# Fitting a nanobody to a helical face of MmcQ

The helical site on the MmcQ protein posed a mixed chemical problem. Methionine, isoleucine and leucine lay among serines, glutamines and charged residues, so a binder had to cover nonpolar surface without leaving the neighbouring polar groups unpaired. All structures and binding effects here were computed rather than measured, and may be mistaken.

Target sequence: MDLKNRLIAFAQTFNDVQIDHPFAKFPEYQVLRHRKSGKWFGLLMTVEKQKLGLEGTEMIGILDVKAAPEMVSIINQSRGYLPAYHMNKNHWLTALLDGSVSEKQLQSLLRDSYERTR

Starting nanobody (VHH): QLQLVESGGGLVQAGGSLRLSCTASGSYDYMGWFRQGPGKEREFVAVIDENTGSTYYVDSVKGRFTISRDNAKNTLYLQMNSLKSEDTAVYYCAAFELVLRAVYQYWGKGTRVTVSS

Folding the sequences together gives this model.
Amino acid sequence: MDLKNRLIAFAQTFNDVQIDHPFAKFPEYQVLRHRKSGKWFGLLMTVEKQKLGLEGTEMIGILDVKAAPEMVSIINQSRGYLPAYHMNKNHWLTALLDGSVSEKQLQSLLRDSYERTR
Amino acid sequence: QLQLVESGGGLVQAGGSLRLSCTASGSYDYMGWFRQGPGKEREFVAVIDENTGSTYYVDSVKGRFTISRDNAKNTLYLQMNSLKSEDTAVYYCAAFELVLRAVYQYWGKGTRVTVSS
């Protein structure tokens, strides 16, 4: 099972989680949301590197999560992270799913996003 | 509750140097410095990724400030050189711990740095 699917399985251990594919143009994009409120807490995408400002044209997996502004400010500078793609850059961050960020860190960020959006 | 303790603040003339220290008990994923100037929001200054040793800085301090870590003393440092009046602020030590259930933030009380002309 690849990293993207392990992260989705981890999120499904949370309560009240719904997984949607709301982007008709990008049917593989997956939104993790609270079922009752509809609020998003995770967004899994596959994006061309050049759209992220990275070199190359290959596709790369990314995870967007919501985080505290202070956490966003420090982590945007760290290896494996970018200012949020698609989402609000003050409250969201983008993590690369290429192995540069440990699965433990990704799980922590995902859980934190879930708790912040309840 | 007193896991992060800053010291080393004070009054210094422009062009001078100052070294801030932060004693920390425990193990963290990121440690860094934030500052809050008069009438301003708290801003990021510098961070060290405790897992890789990589360091990052806000543009306004690049080349002048150096963050470092002494693991034997459990101490984080901020060496501030070529100080400017704009660097006047309360400086906060911060630590971030990423565990499976949460992202925890820990903050010191701050140490005041005043840069005079």

Residues were numbered sequentially along each chain, not by an antibody scheme. Each design was made from, and compared with, the best one so far, called the reference.

## CDR3 and the rim of the site

Design 1 made R101D in the binder's third binding loop, CDR3, where R101 had grazed target R111. This variant's predicted binding was much weaker than that of the reference. It could not be placed reliably on the target. An acid near an arginine might seem favourable, so the original contact did not explain the loss.

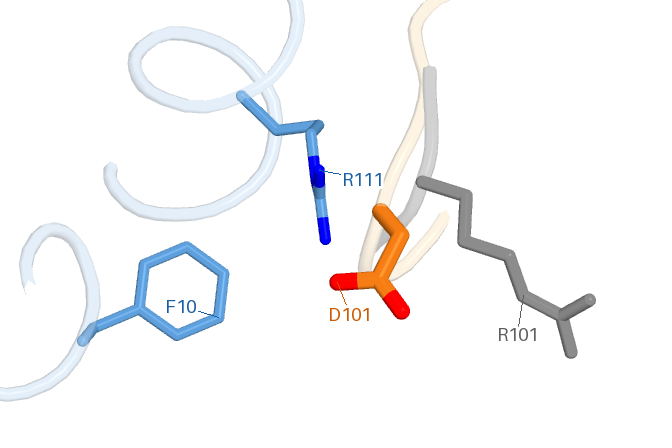
R101D beside target F10 and R111, with the old side chain gray, the new one orange and target residues blue. These views use one predicted model apiece and draw its polar contacts as dashes; some don't hold up in repeat predictions, and the text doesn't count them.

Design 2 changed binder Q105, which had brushed target A68 and E70, to tyrosine. Q105Y was worth a look, because it impaired modelled binding. No dependable complex emerged; a rigid ring may have suited this edge less than a flexible amide.

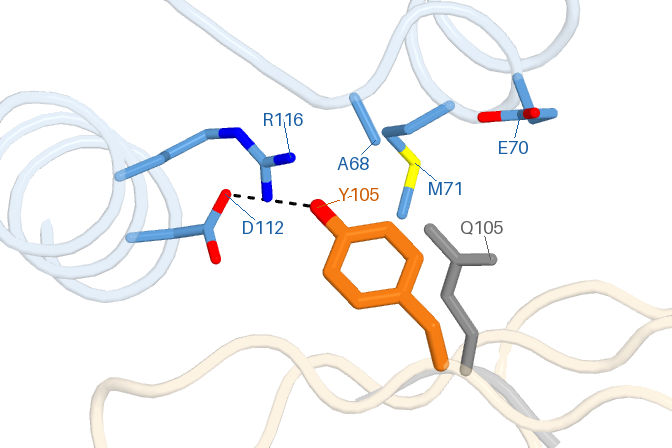
Binder Q105Y with target A68, E70, M71, D112 and R116.

Design 3 put asparagine in place of binder F96, which had rested on target E70, M71 and I74. F96N: a far worse binder in the prediction. Its position was uncertain, but a small polar amide probably could not replace a ring covering methionine and isoleucine.

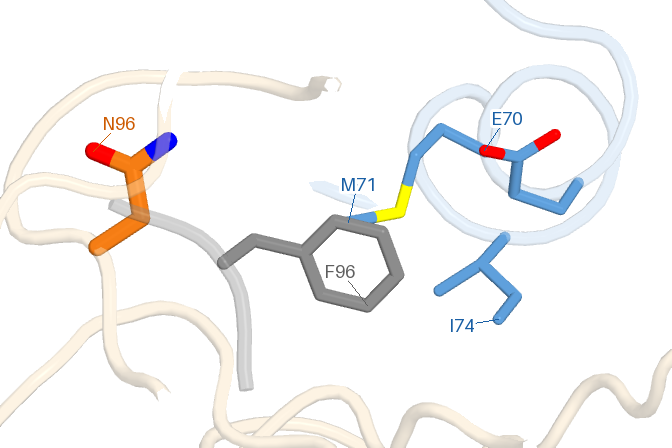
F96N with target E70, M71 and I74.

## CDR1 and the nonpolar patch

Design 4 made D29R in CDR1, where D29 had lightly touched target Q105. The variant's computed binding fell far below the reference's. No reliable contacts could be read, and the faint original one did not reveal whether charge or size mattered.

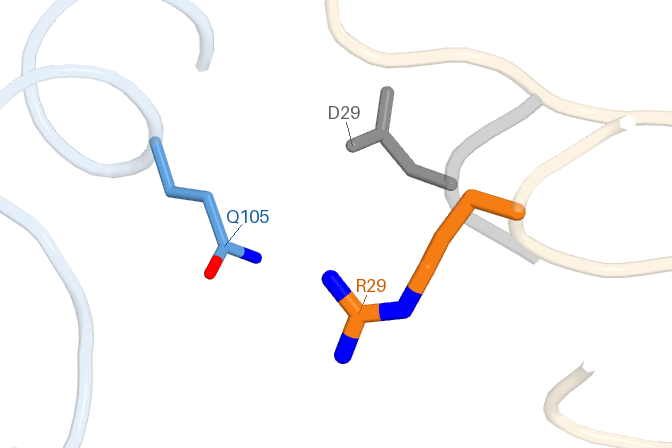
D29R with target Q105.

Design 5 substituted isoleucine for binder Y30, which had lain against target M71, I74 and I75. Y30I was of interest because it sharply impaired predicted binding. The complex was poorly defined. Hydrophobicity alone seemed insufficient, perhaps because isoleucine lacks tyrosine's reach and hydroxyl.

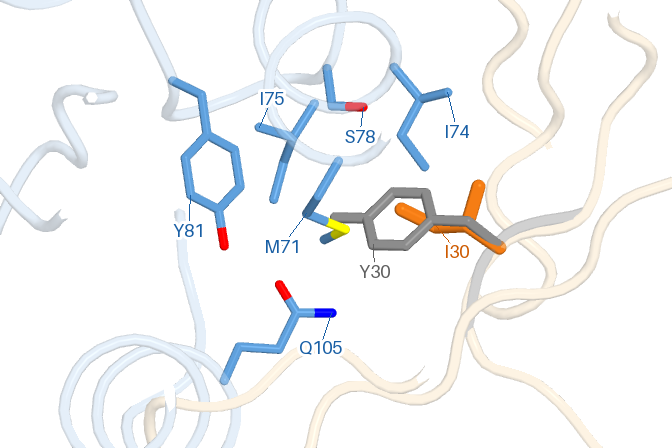
Y30I laid onto the reference pose, with target M71, I74, I75, S78, Y81 and Q105.

Design 6 combined Y30I with L98Y. Binder Y30 had covered target M71, I74 and I75, while binder L98 had met target M71, Q105, S108 and L109. The pair: a much worse predicted binder. It had no trustworthy placement, and a new ring at 98 apparently failed to compensate for the one removed at 30.

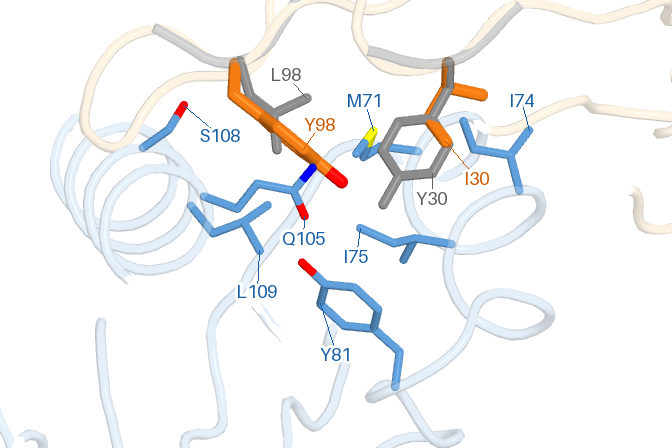
Y30I and L98Y laid onto the reference pose, with target M71, I74, I75, Y81, Q105, S108 and L109.

Design 7, Y30N, exchanged the binder's ring over target M71, I74 and I75 for an amide. Binding of this variant was modelled as far weaker than the reference's. Its contacts were unresolved, but a short polar group probably left the nonpolar patch poorly covered.

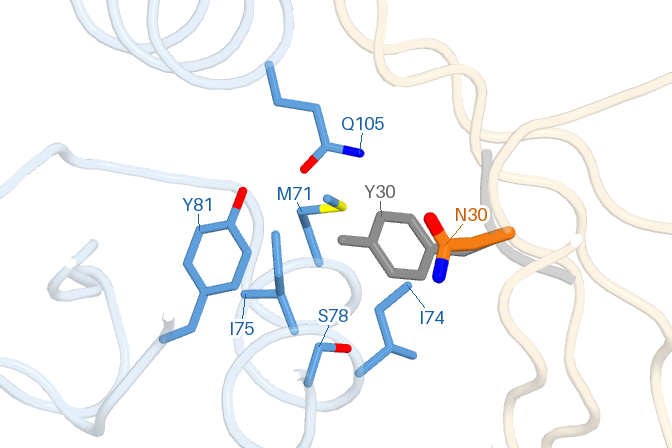
Y30N laid onto the reference pose, with target M71, I74, I75, S78, Y81 and Q105.

## CDR3 along the helical face

Design 8 placed threonine at binder V103, which had packed against target S108, L109 and D112. V103T merited attention because it greatly reduced computed binding. No convincing pose was found. Threonine resembles valine in shape, so the cost likely came from trading a methyl for a hydroxyl.

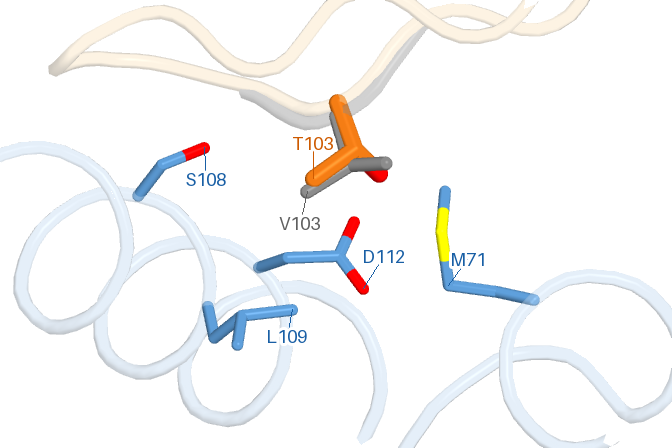
V103T with target M71, S108, L109 and D112.

Design 9 altered two peripheral binder residues: D29 had grazed target Q105, and the binder's own Q105 had grazed target A68 and E70. D29T with Q105K: a far worse binder, as modelled. The arrangement was uncertain, giving no evidence that lysine paired with target E70, and neither mutation could be blamed alone.

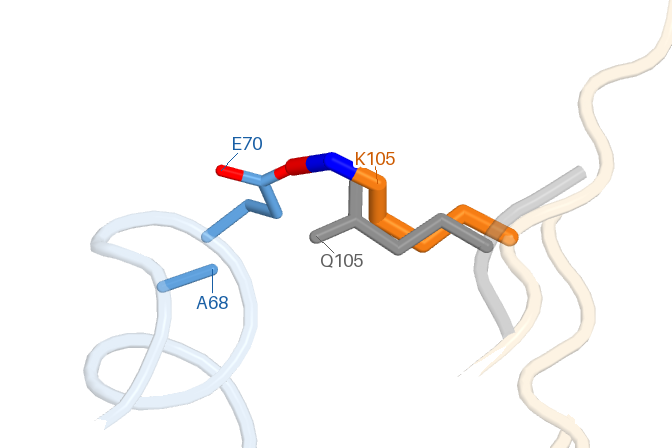
Binder Q105K with target A68 and E70.

Design 10 made binder Q105H, replacing the glutamine that skimmed target A68 and E70. This variant's expected binding was much weaker than the reference's. Its geometry remained unclear. Another ring had fared poorly here, but nothing in the contacts explained why histidine cost more than tyrosine.

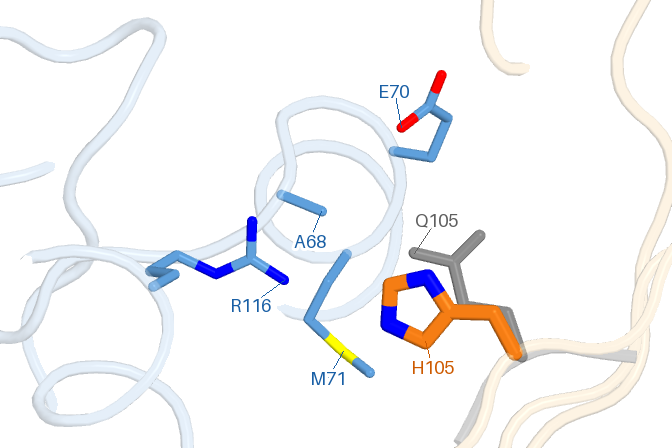
Binder Q105H with target A68, E70, M71 and R116.

Design 11 introduced threonine at binder V99, whose backbone had hydrogen-bonded to target S108. V99T was worth a look, because it greatly improved predicted binding. T99 kept the same bond, so the contacts did not explain the gain, though a hydroxyl may have suited the polar surroundings. This design became the reference.

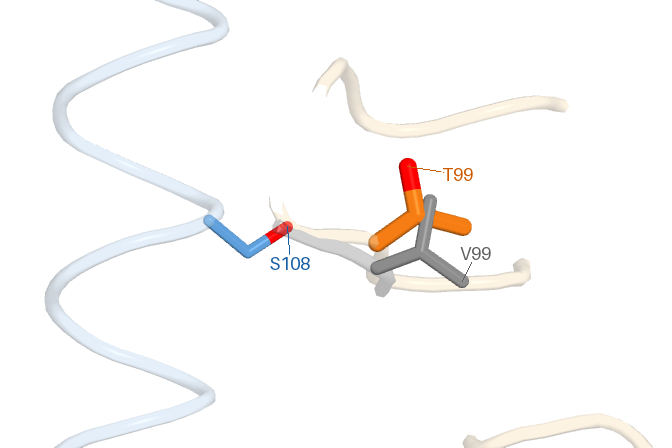
V99T with target S108.

Design 12 repeated V103T on this background, where binder V103 packed against target M71 and D112 and its backbone hydrogen-bonded to D112. V103T: a worse binder by prediction. T103 met target S108 and D112 and hydrogen-bonded to the latter, while binder Y30 lost target M71 and gained S78. The polar contact probably did not repay the lost cover over methionine.

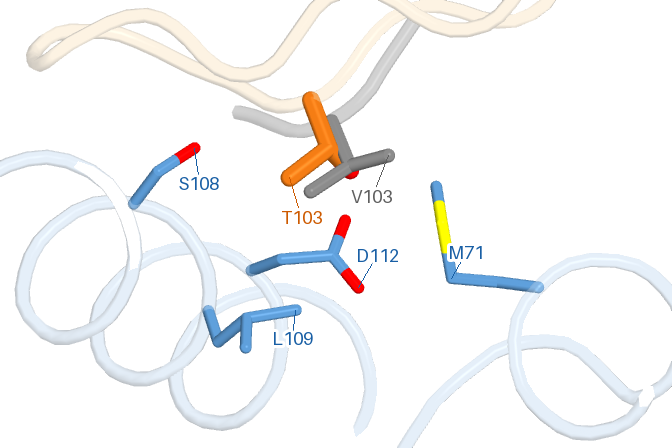
V103T with target M71, S108, L109 and D112.

Design 13 made L100Q, where the binder's leucine had leaned on target Q107. The variant's modelled binding was far weaker than that of the reference. Q100 only brushed target F10, Q107 and R111, and binder Y30 lost its packing with target M71. Leucine's nonpolar bulk may have helped seat the loop.

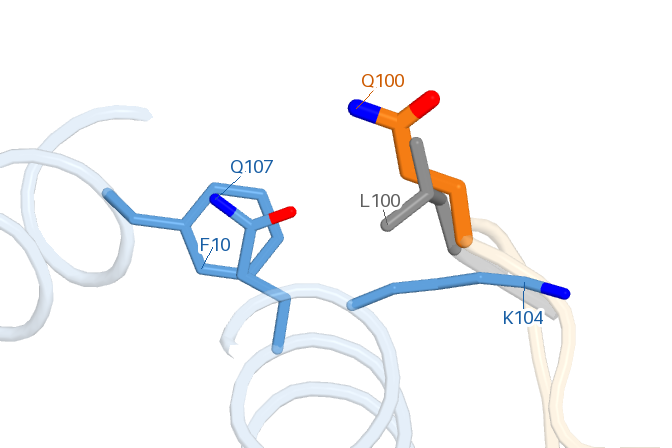
L100Q with target F10, K104 and Q107.

Design 14 paired Y28A with R101Q. Binder Y28 had made no consistent target contact, and R101 had grazed target R111 and E115. The pair was of interest because it improved computed binding. A28 likewise lacked steady contact, and Q101 grazed the same residues. Removing a positive charge near target R111 may have helped, but neither mutation was tested alone. Both joined V99T in the reference.

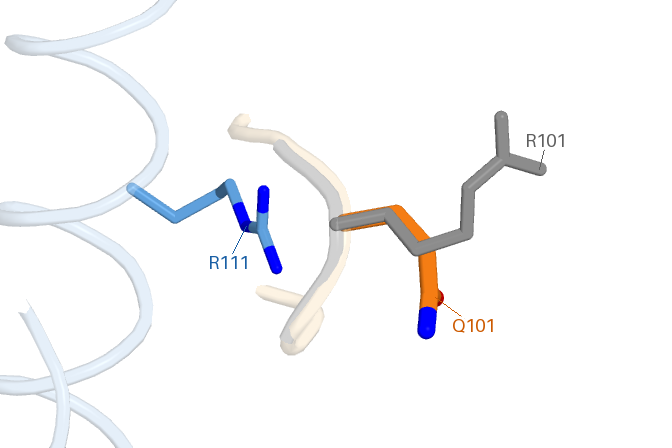
R101Q with target R111.

## The loops around target Q105 and S108

Design 15 put tyrosine at N51 in CDR2, which had lightly touched target Q105. N51Y: a much worse predicted binder. Y51 found no steady partner. Hydrogen bonds appeared from binder Y56 to the backbone of target Q77 and from the binder's A102 backbone to target S108, but the one from its V103 backbone to target D112 disappeared. The bulky ring may have shifted the whole nanobody.

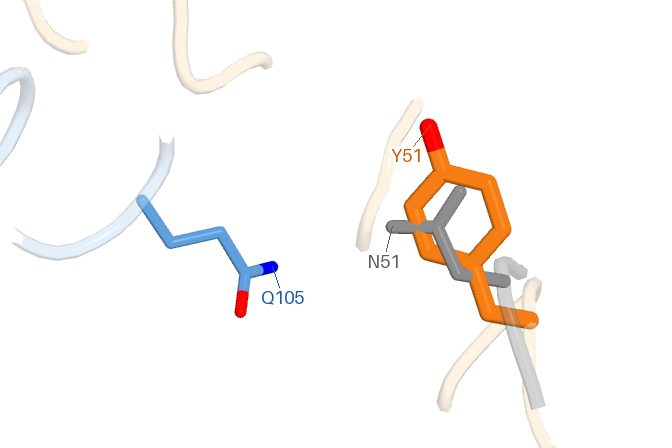
N51Y with target Q105.

Design 16 made L98Y alone, replacing the binder leucine that met target M71, Q105, S108 and L109. This variant's computed binding was far weaker than the reference's. Y98 touched the same residues and binder V103 gained packing on target S108, but binder Y30 lost target I75. The larger side chain probably crowded the patch it shared with Y30.

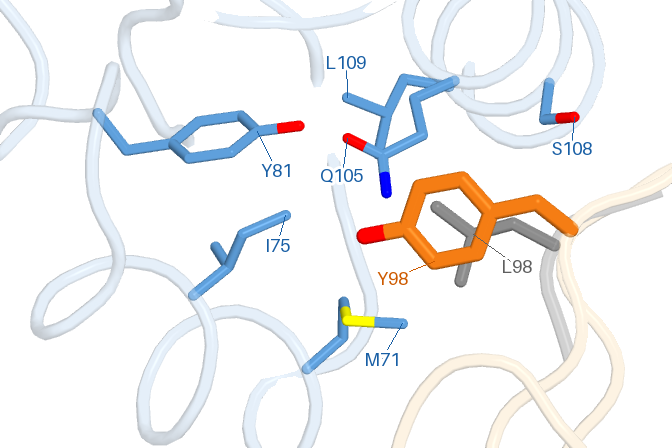
L98Y with target M71, I75, Y81, Q105, S108 and L109.

Design 17 substituted leucine for binder Y30, which covered target M71, I74 and I75 and by now hydrogen-bonded to target Q105. Y30L merited attention because it severely impaired modelled binding. No reliable complex formed. Like isoleucine and asparagine, leucine presumably could not supply both a broad face and a far-reaching polar tip.

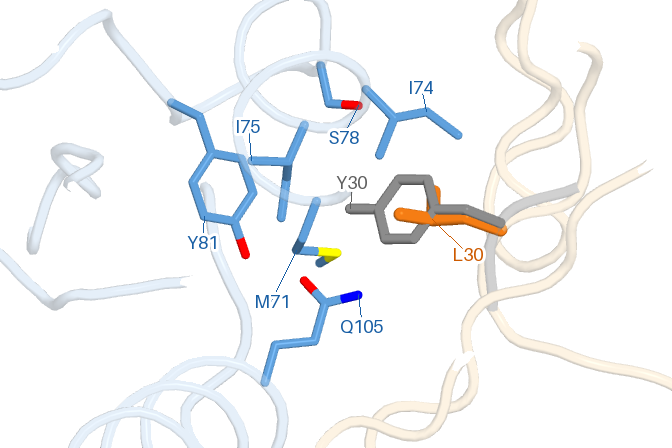
Y30L with target M71, I74, I75, S78, Y81 and Q105.

Design 18 removed the methyl of binder A102, which in this reference only skimmed target S108, R111 and D112. A102G: a better binder in the prediction. The G102 backbone hydrogen-bonded to target S108, as alanine's had in the starting design, while binder L98 lost target L109 and binder V103 lost target M71. Glycine's flexibility may have eased the loop against the helix. The mutation was kept.

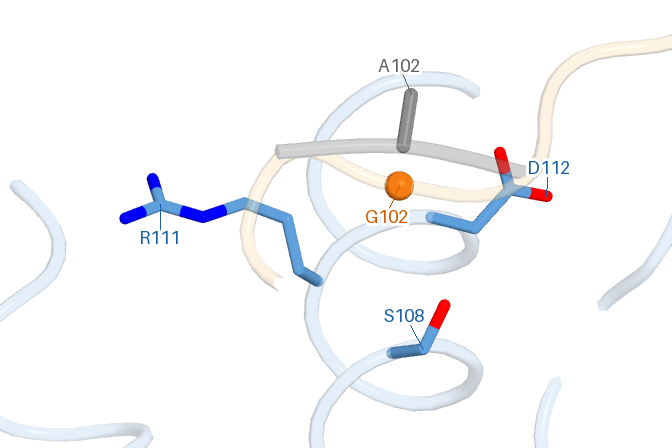
A102G with target S108, R111 and D112.

## The whole interface

Design 18, carrying Y28A, V99T, R101Q and A102G, was the best overall. Its predicted binding was far better than the start's, and its interface was modelled with confidence.

Final sequence: QLQLVESGGGLVQAGGSLRLSCTASGSADYMGWFRQGPGKEREFVAVIDENTGSTYYVDSVKGRFTISRDNAKNTLYLQMNSLKSEDTAVYYCAAFELTLQGVYQYWGKGTRVTVSS

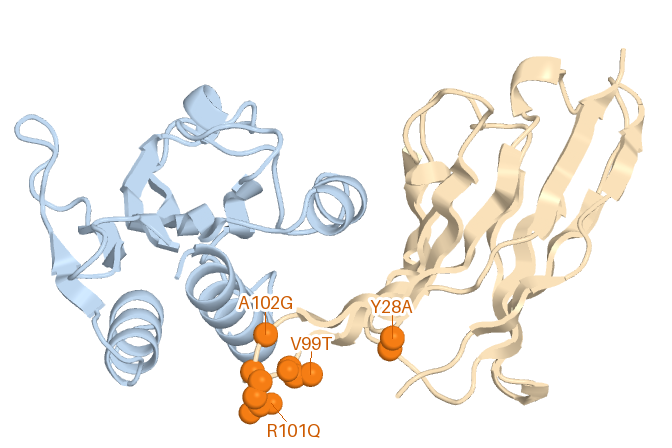
The final complex, with the target pale blue, the binder pale orange and side chains that differ from the start as orange spheres.

The predictions favoured aromatic cover over target M71, I74 and I75, supplied by binder Y30 and F96, with a compact leucine at 98. Binder F34, F44 and V47 also surrounded target I74. Binder R42 formed a salt bridge with target E70, binder W107 lay against that glutamate, and binder Y56 met the target's Q77–R79 loop. These framework-side contacts were never varied, so their importance remained untested.

Along target S108, R111 and D112, the predictions favoured a CDR3 that hydrogen-bonded through its backbone, with threonine at 99, glycine at 102 and nonpolar side chains at 100 and 103. Glutamine at binder 101 was assessed only alongside alanine at 28. In the binder, they argued against removing the rings at 30 and 96, adding tyrosine at 51 or 98, making 100 or 103 polar, and placing aspartate at 101. Light contact did not mean freedom to mutate: every design that replaced binder D29, N51 or Q105 was predicted to bind less well.